Side-chain swaps in a minibinder for a DUF1902 protein

The starting design is a 69-residue minibinder modelled against a DUF1902 domain-containing protein from Okeania sp. SIO3I5. Its second strand pairs with the target's backbone, and its first helix rests on the neighbouring sheet. All structures are computed, and each outcome reflects how a structure predictor rates the interface, with nothing measured.

Target: MAQQITCQVESFWDAEAKVWVATSADLPGLATEADTIEALSQKLREMIPELMVLNQIISSDYVGNIEFKLTSYRQEEIKVAS

Starting design: MKEKEKVISLSFEFKGKKHAFMAEYNPNSPRVLRILLKQVQEMLKEVEGEEIPKEEVKQFIERIEELLQ

Modelled complex:
């Protein structure tokens, strides 16, 4: 039977590396990066189930839904000079 | 060519709970590996004094540190 499992993921822009970096409080061992939010989301769709299997949150043959929420933060400085 | 992304992971169980860490990183992005190292170190603080597979965790930390040099 399907189980609804949810996962919150936070990401921030790393200006030095020029990538979005993602971690999750719901999956403390998750860390990844991607150039765009879309690419990051695609990686998360692959990594979240794998990490959930490793944590035994789901079995390796789980069939059902996993939902995740991606919240992204980016802070930039704008220099206004004369 | 383009550099390929790499995966590093560890999982283990103690006290009936599984702990797992997984990062997919680009060699040009040291921040993901630093985050992973911090996550492992924070887990170690929470389980200090417990029986865990310390050798596997040590080797994992050493691999991360090697990749960060």
């Amino acid at each position: 039977m399907a189980q609804q499992i949810t996962c919150q993921v936070e990401s921030f822009w790393d200006a030095e590396a020029k990538v979005w970096v993602a971690t999750s409080a719901d999956l403390p061992g998750l860390a990844t990066e991607a150039d765009t939010i879309e690419a990051l989301s695609q990686k998360l769709r692959e990594m979240i189930p794998e990490l959930m299997v490793l944590n035994q949150i789901i079995s390796s043959d789980y069939v059902g839904n996993i939902e995740f929420k991606l919240t992204s933060y980016r802070q930039e400085e704008i220099k206004v000079a004369s | 060519m383009k550099e390929k992304e790499k995966v590093i992971s560890l999982s283990f169980e103690f006290k009936g709970k599984k702990h797992a860490f997984m990062a997919e990183y680009n060699p040009n992005s040291p921040r993901v590996l630093r985050i992973l190292l911090k996550q492992v170190q924070e887990m170690l603080k929470e389980v200090e004094g417990e029986e865990i597979p310390k050798e596997e965790v040590k080797q994992f930390i050493e691999r991360i540190e090697e990749l960060l040099q």

Binder Met22 and Glu24 make the pairing, through backbone hydrogen bonds to target Gly29 and Ala31. Every swap is in the binder, and each mutant is built from and compared with the reference, the best design so far.

Problem. Binder Lys18, on the second strand, lies against target Asn55 and Gln56, while Gly49 has no lasting target contact. What does K18Q+G49D do?

Solution. Computed binding goes up sharply, and this mutant becomes the reference. Gln18 keeps both contacts and adds hydrogen bonds to target Gln56 and the Leu54 backbone. Its amide, both donor and acceptor, probably suits this polar patch. Asp49 stays off the interface, though neither swap is tested alone.

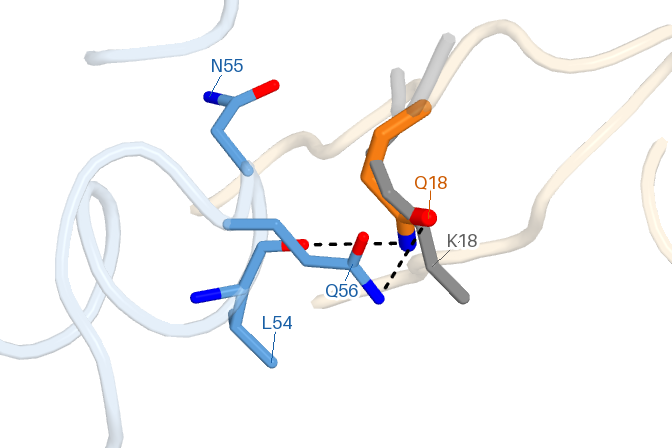
K18Q beside target Leu54, Asn55 and Gln56, with the old side chain gray, the new one orange and target residues blue. In every panel, a dashed line is a polar contact in that particular model; the text counts only contacts that most of the models share.

Problem. Besides pairing its backbone, binder Met22 packs against target Met47 and Glu50. How does M22I compare?

Solution. It is inferior by the score. Ile22 retains these contacts and also reaches target Leu51, so lost contacts are no explanation. Flexible, unbranched methionine may simply fit this helix face better.

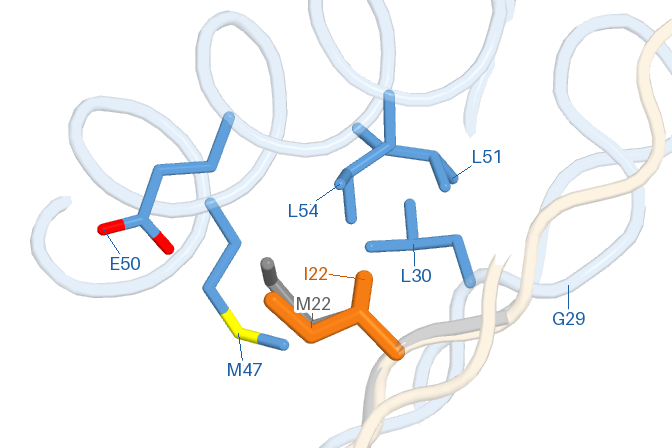
M22I near target Met47, Glu50 and Leu51.

Problem. Binder Gln18 hydrogen-bonds to target Leu54 and Gln56, His19 grazes Asn55, Phe21 covers Gly29, and Glu24 lies on Lys43 and Met47. What follows from Q18K+H19Q+F21M+E24I?

Solution. The modelled interaction gets weaker. Met21 and Ile24 preserve the old contacts, and Gln19 remains marginal. Lys18 lacks glutamine's hydrogen bonds, which is the likeliest cost.

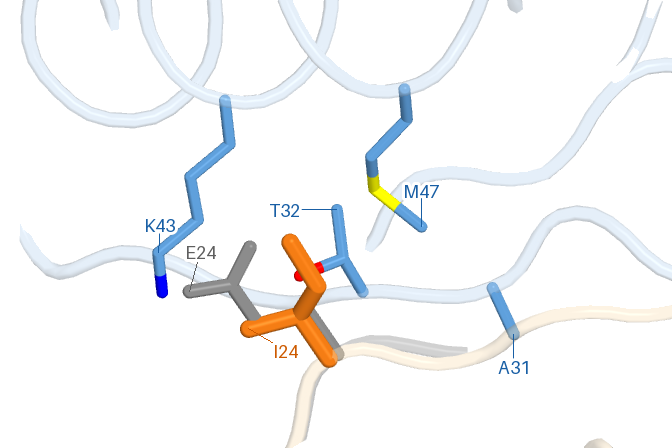
E24I with target Ala31, Thr32, Lys43 and Met47.

Problem. Binder Glu5 forms a salt bridge with target Lys43, which Glu24 also touches, while Tyr25 and Ser29 brush target Glu33. How does E5F+E24Y+Y25H+S29T fare?

Solution. Computed binding drops steeply, and the binder cannot be placed reliably. Trading both acids near target Lys43 for bulky rings may be responsible, but there are no trustworthy contacts to check.

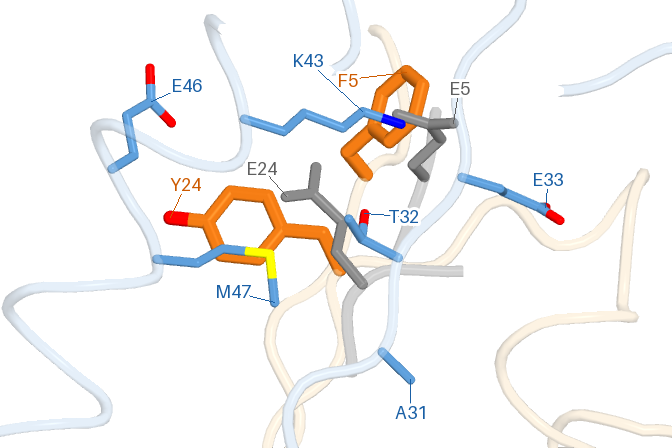
E24Y and E5F around target Ala31, Lys43 and Met47.

Problem. Binder Ala23 sits against target Ala31, and Glu24 against target Lys43 and Met47. What happens with A23R+E24K?

Solution. The mutant is far inferior by the score, and its position on the target is uncertain. Arginine might crowd the strand pairing, and the new lysine might repel target Lys43.

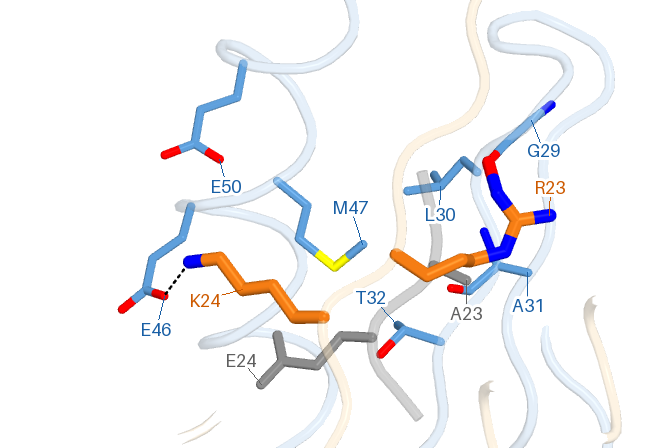
E24K and A23R near target Ala31, Thr32 and Met47.

Problem. Binder Ser11 touches target Leu54, Met22 and Glu24 share target Met47, and Val32 covers target Ala31 through Glu33. Where does S11N+M22K+E24H+V32A land?

Solution. Predicted binding goes down. Lys22 gains a salt bridge to target Glu50 but leaves Met47, His24 leaves target Lys43, and Asn11 hardly reaches target Leu54. Ala32 keeps its neighbours, while binder Gln18 loses its hydrogen bonds. The new charge pair apparently cannot offset the losses.

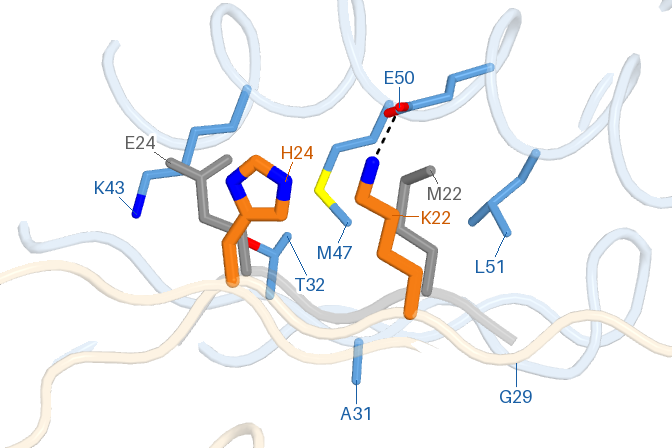
M22K and E24H with target Lys43, Met47, Glu50 and Leu51.

Problem. Binder Asn26, in a loop, has a backbone hydrogen bond with target Glu33. Binder Met1, Pro30 and Glu50 make no steady contact. What is the effect of M1N+N26Y+P30K+E50D?

Solution. The modelled interaction gets stronger, and all four swaps enter the reference. Tyr26 keeps the hydrogen bond and lays its ring against target Val19, Glu33 and Ala34. That added packing is the probable source, since the other new residues stay clear of the target.

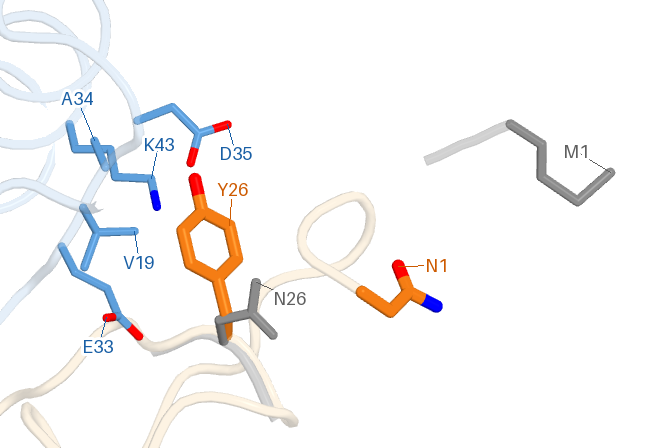
N26Y and M1N, with target Val19, Glu33, Ala34 and Asp35.

Problem. Binder Ser11 meets target Leu54, His19 skims Asn55, Glu24 rests on Lys43 and Met47, and Tyr26 covers Val19, Glu33 and Ala34. How does S11I+H19I+E24Q+Y26F perform?

Solution. By the score, it is inferior. Each new residue keeps its predecessor's contacts, but binder Gln18 loses its side-chain hydrogen bond to target Gln56 and its packing on Asn55. That disturbance may matter, though no single swap can be blamed.

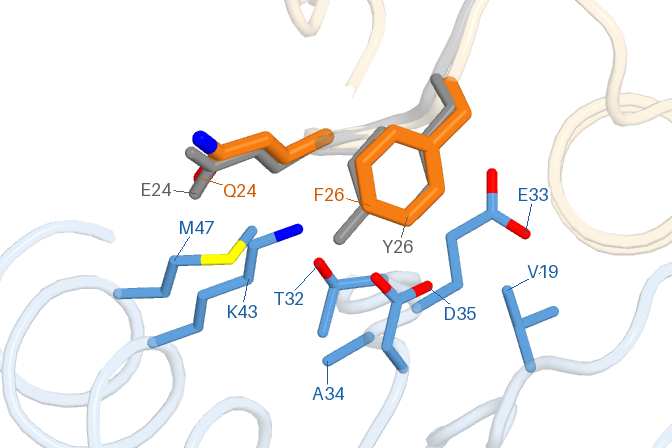
Y26F and E24Q with target Val19, Glu33, Ala34 and Lys43.

Problem. Binder Leu36, in the first helix, only just reaches target Gly29. What comes of L36F?

Solution. Computed binding falls a long way. Phe36 packs on target Ala31, but binder Ser11, Gln18 and Ala20 lose contacts along target Leu54 through Gln56. The larger ring may act as a wedge, loosening the interface farther along.

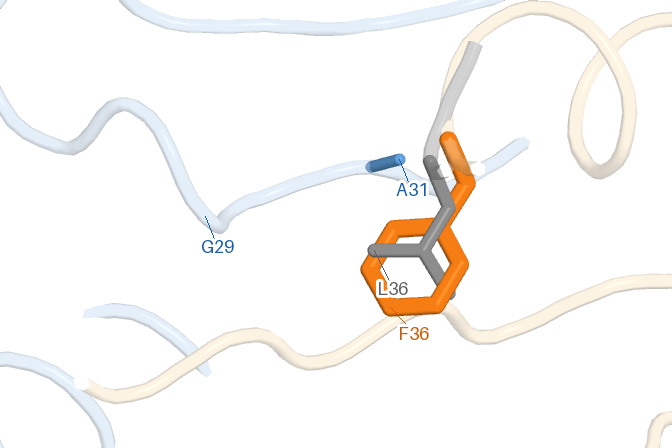
L36F beside target Gly29 and Ala31.

Problem. Binder Glu24 has backbone hydrogen bonds with target Ala31 and Thr32, and packs on target Lys43 and Met47. What does E24A do?

Solution. Predicted binding is essentially unchanged, and the reference keeps Glu24. Alanine gives up only the target Lys43 contact. This suggests the backbone does the essential work here, and that the earlier setbacks were not simply due to losing this acid.

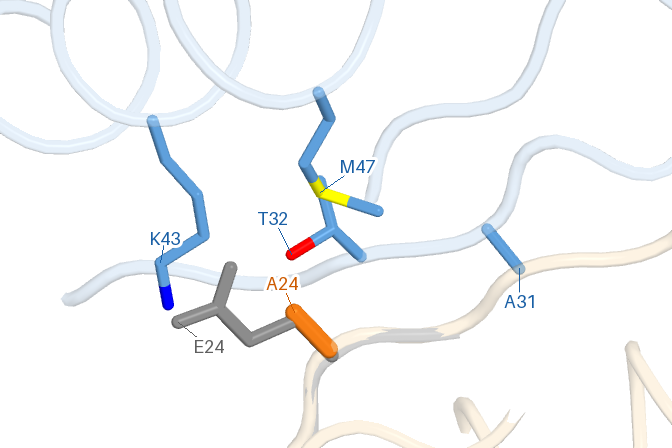
E24A with target Ala31, Thr32, Lys43 and Met47.

Problem. Binder His19 and Ala20 adjoin target Asn55, with Ala20 also on Leu54. Binder Glu24 pairs with target Ala31, and Gln39 hydrogen-bonds to the target's Leu30 backbone. How does H19S+A20M+E24P+Q39L compare?

Solution. The modelled interaction weakens. Ser19 stays peripheral and Met20 reaches target Leu51, but Pro24 and Leu39 lose their positions' hydrogen bonds, as does binder Gln18. Proline has no backbone NH and leucine no polar tip, so both plausibly contribute.

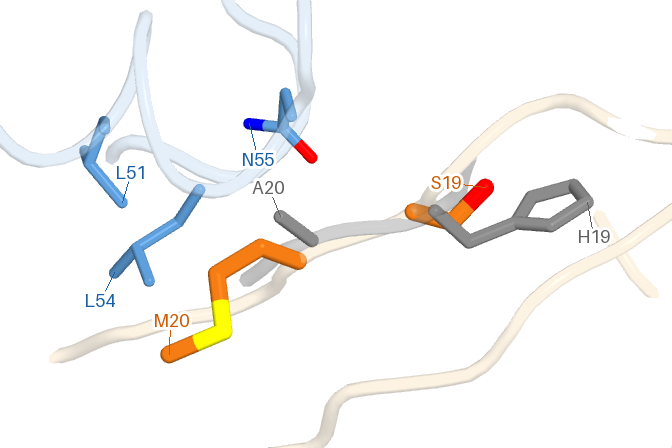
A20M and H19S near target Leu51, Leu54 and Asn55.

Problem. Binder Ala20 nestles against target Leu54 and Asn55, and Tyr26 against target Val19, Glu33 and Ala34. What happens with A20V+Y26N?

Solution. The mutant is greatly inferior by the score, with no dependable binding arrangement. Earlier designs docked with Asn26, so suspicion falls on branched valine crowding the target's helix end, perhaps compounded by losing the ring.

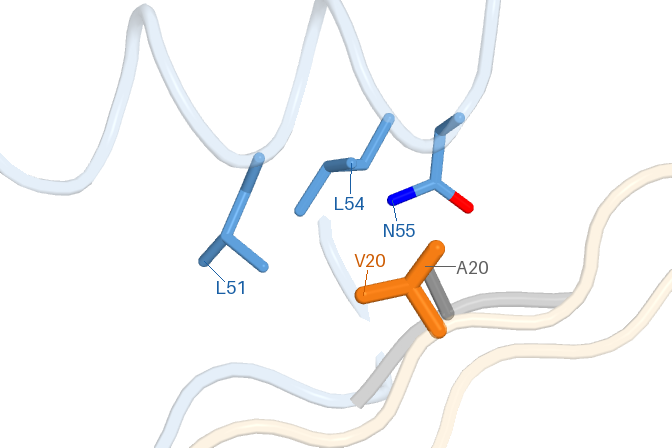
A20V beside target Leu51, Leu54 and Asn55.

Problem. Binder Ser11 touches target Leu54, Ala23 and Glu24 lie along target Ala31, and Ile35 packs on target Phe12 and Thr23. What results from S11R+A23E+E24F+I35Y?

Solution. Computed binding goes down heavily, and the binder shifts. Arg11 still meets target Leu54, Tyr35 trades target Phe12 for Ala31, and Glu23 takes over binder Glu5's salt bridge to target Lys43. Phe24 lacks the backbone hydrogen bonds, suggesting that the added bulk disrupts the pairing.

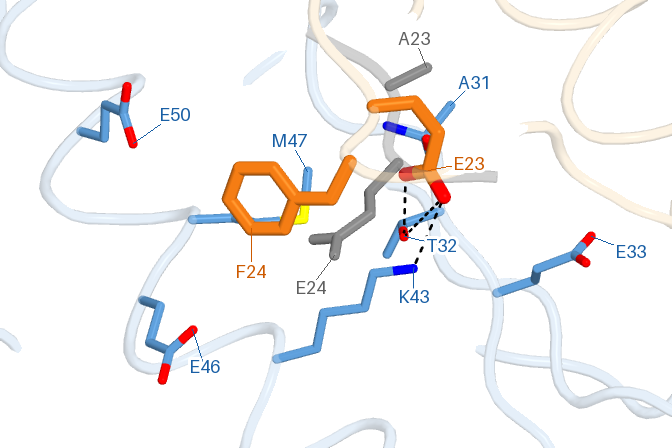
E24F and A23E with target Ala31, Thr32, Lys43 and Met47.

Problem. Binder Tyr25, on the second strand, makes only glancing contact with target Glu33. How does Y25F fare?

Solution. It is superior by the score and becomes the reference. Phe25 touches target Glu33 just as lightly, so its contacts do not explain the gain. Removing the hydroxyl may help the binder's own packing.

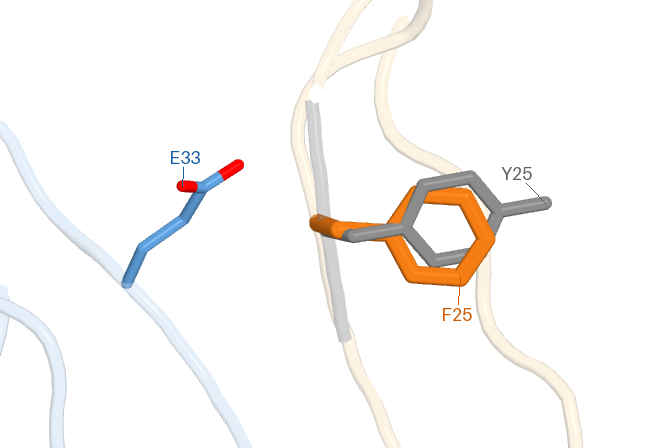
Y25F beside target Glu33.

Problem. Binder Ser11 lies on target Leu54, while Gln39 packs on target Gly29 and hydrogen-bonds to the Leu30 backbone. What does S11T+Q39M do?

Solution. Predicted binding declines. Thr11 keeps its contact, and Met39 packs on target Thr23 and Gly29 but loses the hydrogen bond. Binder Gln18 also loses its bond to target Gln56. Nonpolar packing seems a poor substitute for the amide at position 39, though threonine may share the blame.

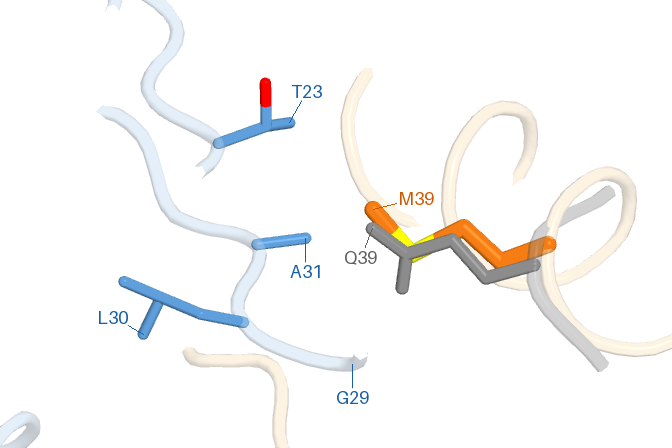
Q39M with target Thr23, Gly29 and Leu30.

Problem. Binder Phe25 grazes target Glu33, and Gln39 contacts target Gly29 and Leu30. What follows from F25M+Q39S?

Solution. The modelled interaction is weaker. Met25 packs on target Glu33, and Ser39 hydrogen-bonds to the target's Pro28 backbone in place of glutamine's contacts. Serine may be too short for the job, or the missing ring at position 25 may matter.

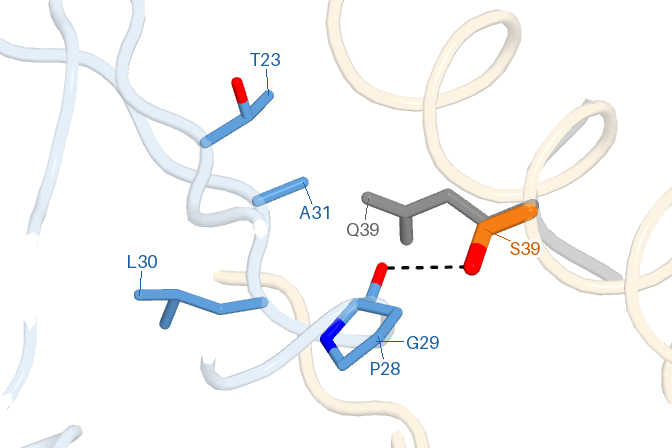
Q39S near target Pro28, Gly29 and Leu30.

The best design carries M1N+K18Q+Y25F+N26Y+P30K+G49D+E50D. Its interface is confidently modelled, and its computed binding is far above that of the start.

Final design: NKEKEKVISLSFEFKGKQHAFMAEFYPNSKRVLRILLKQVQEMLKEVEDDEIPKEEVKQFIERIEELLQ

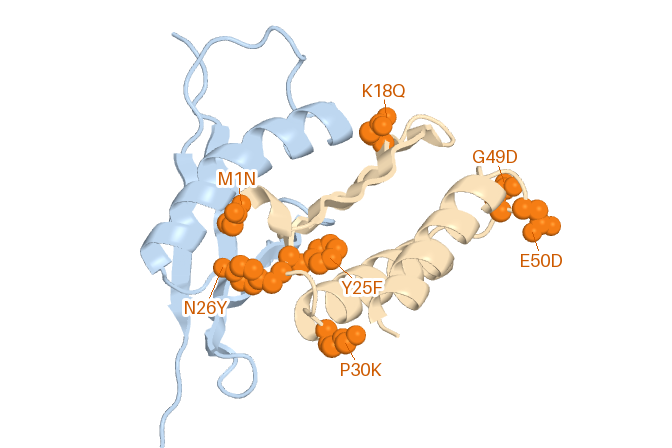
The final complex, with the target pale blue, the binder pale orange and side chains that differ from the start as orange spheres.

The predictions favor an intact strand pairing from binder positions 22 and 24 to target Gly29 and Ala31. Methionine is preferred at 22, against target Met47 and Glu50, while glutamate or alanine serves at 24. Binder Gln18 supplies an amide for target Leu54 and Gln56, and Gln39 another for the Leu30 backbone. Binder Tyr26 covers target Val19 and Ala34, and in the final model also hydrogen-bonds to Asp35. Phenylalanine is favored at binder position 25, for reasons that remain unclear.

The final model also retains salt bridges from binder Glu5 to target Lys43 and from binder Arg31 to target Asp14, with binder Val32 and Ile35 packing on the target's sheet, though none is tested alone.

The clearest things to avoid in the binder are phenylalanine at 36 and isoleucine at 22. Combined swaps also argue against enlarging Ala20 or Ala23, placing proline, lysine or a ring at 24, and removing the amide at 18 or 39.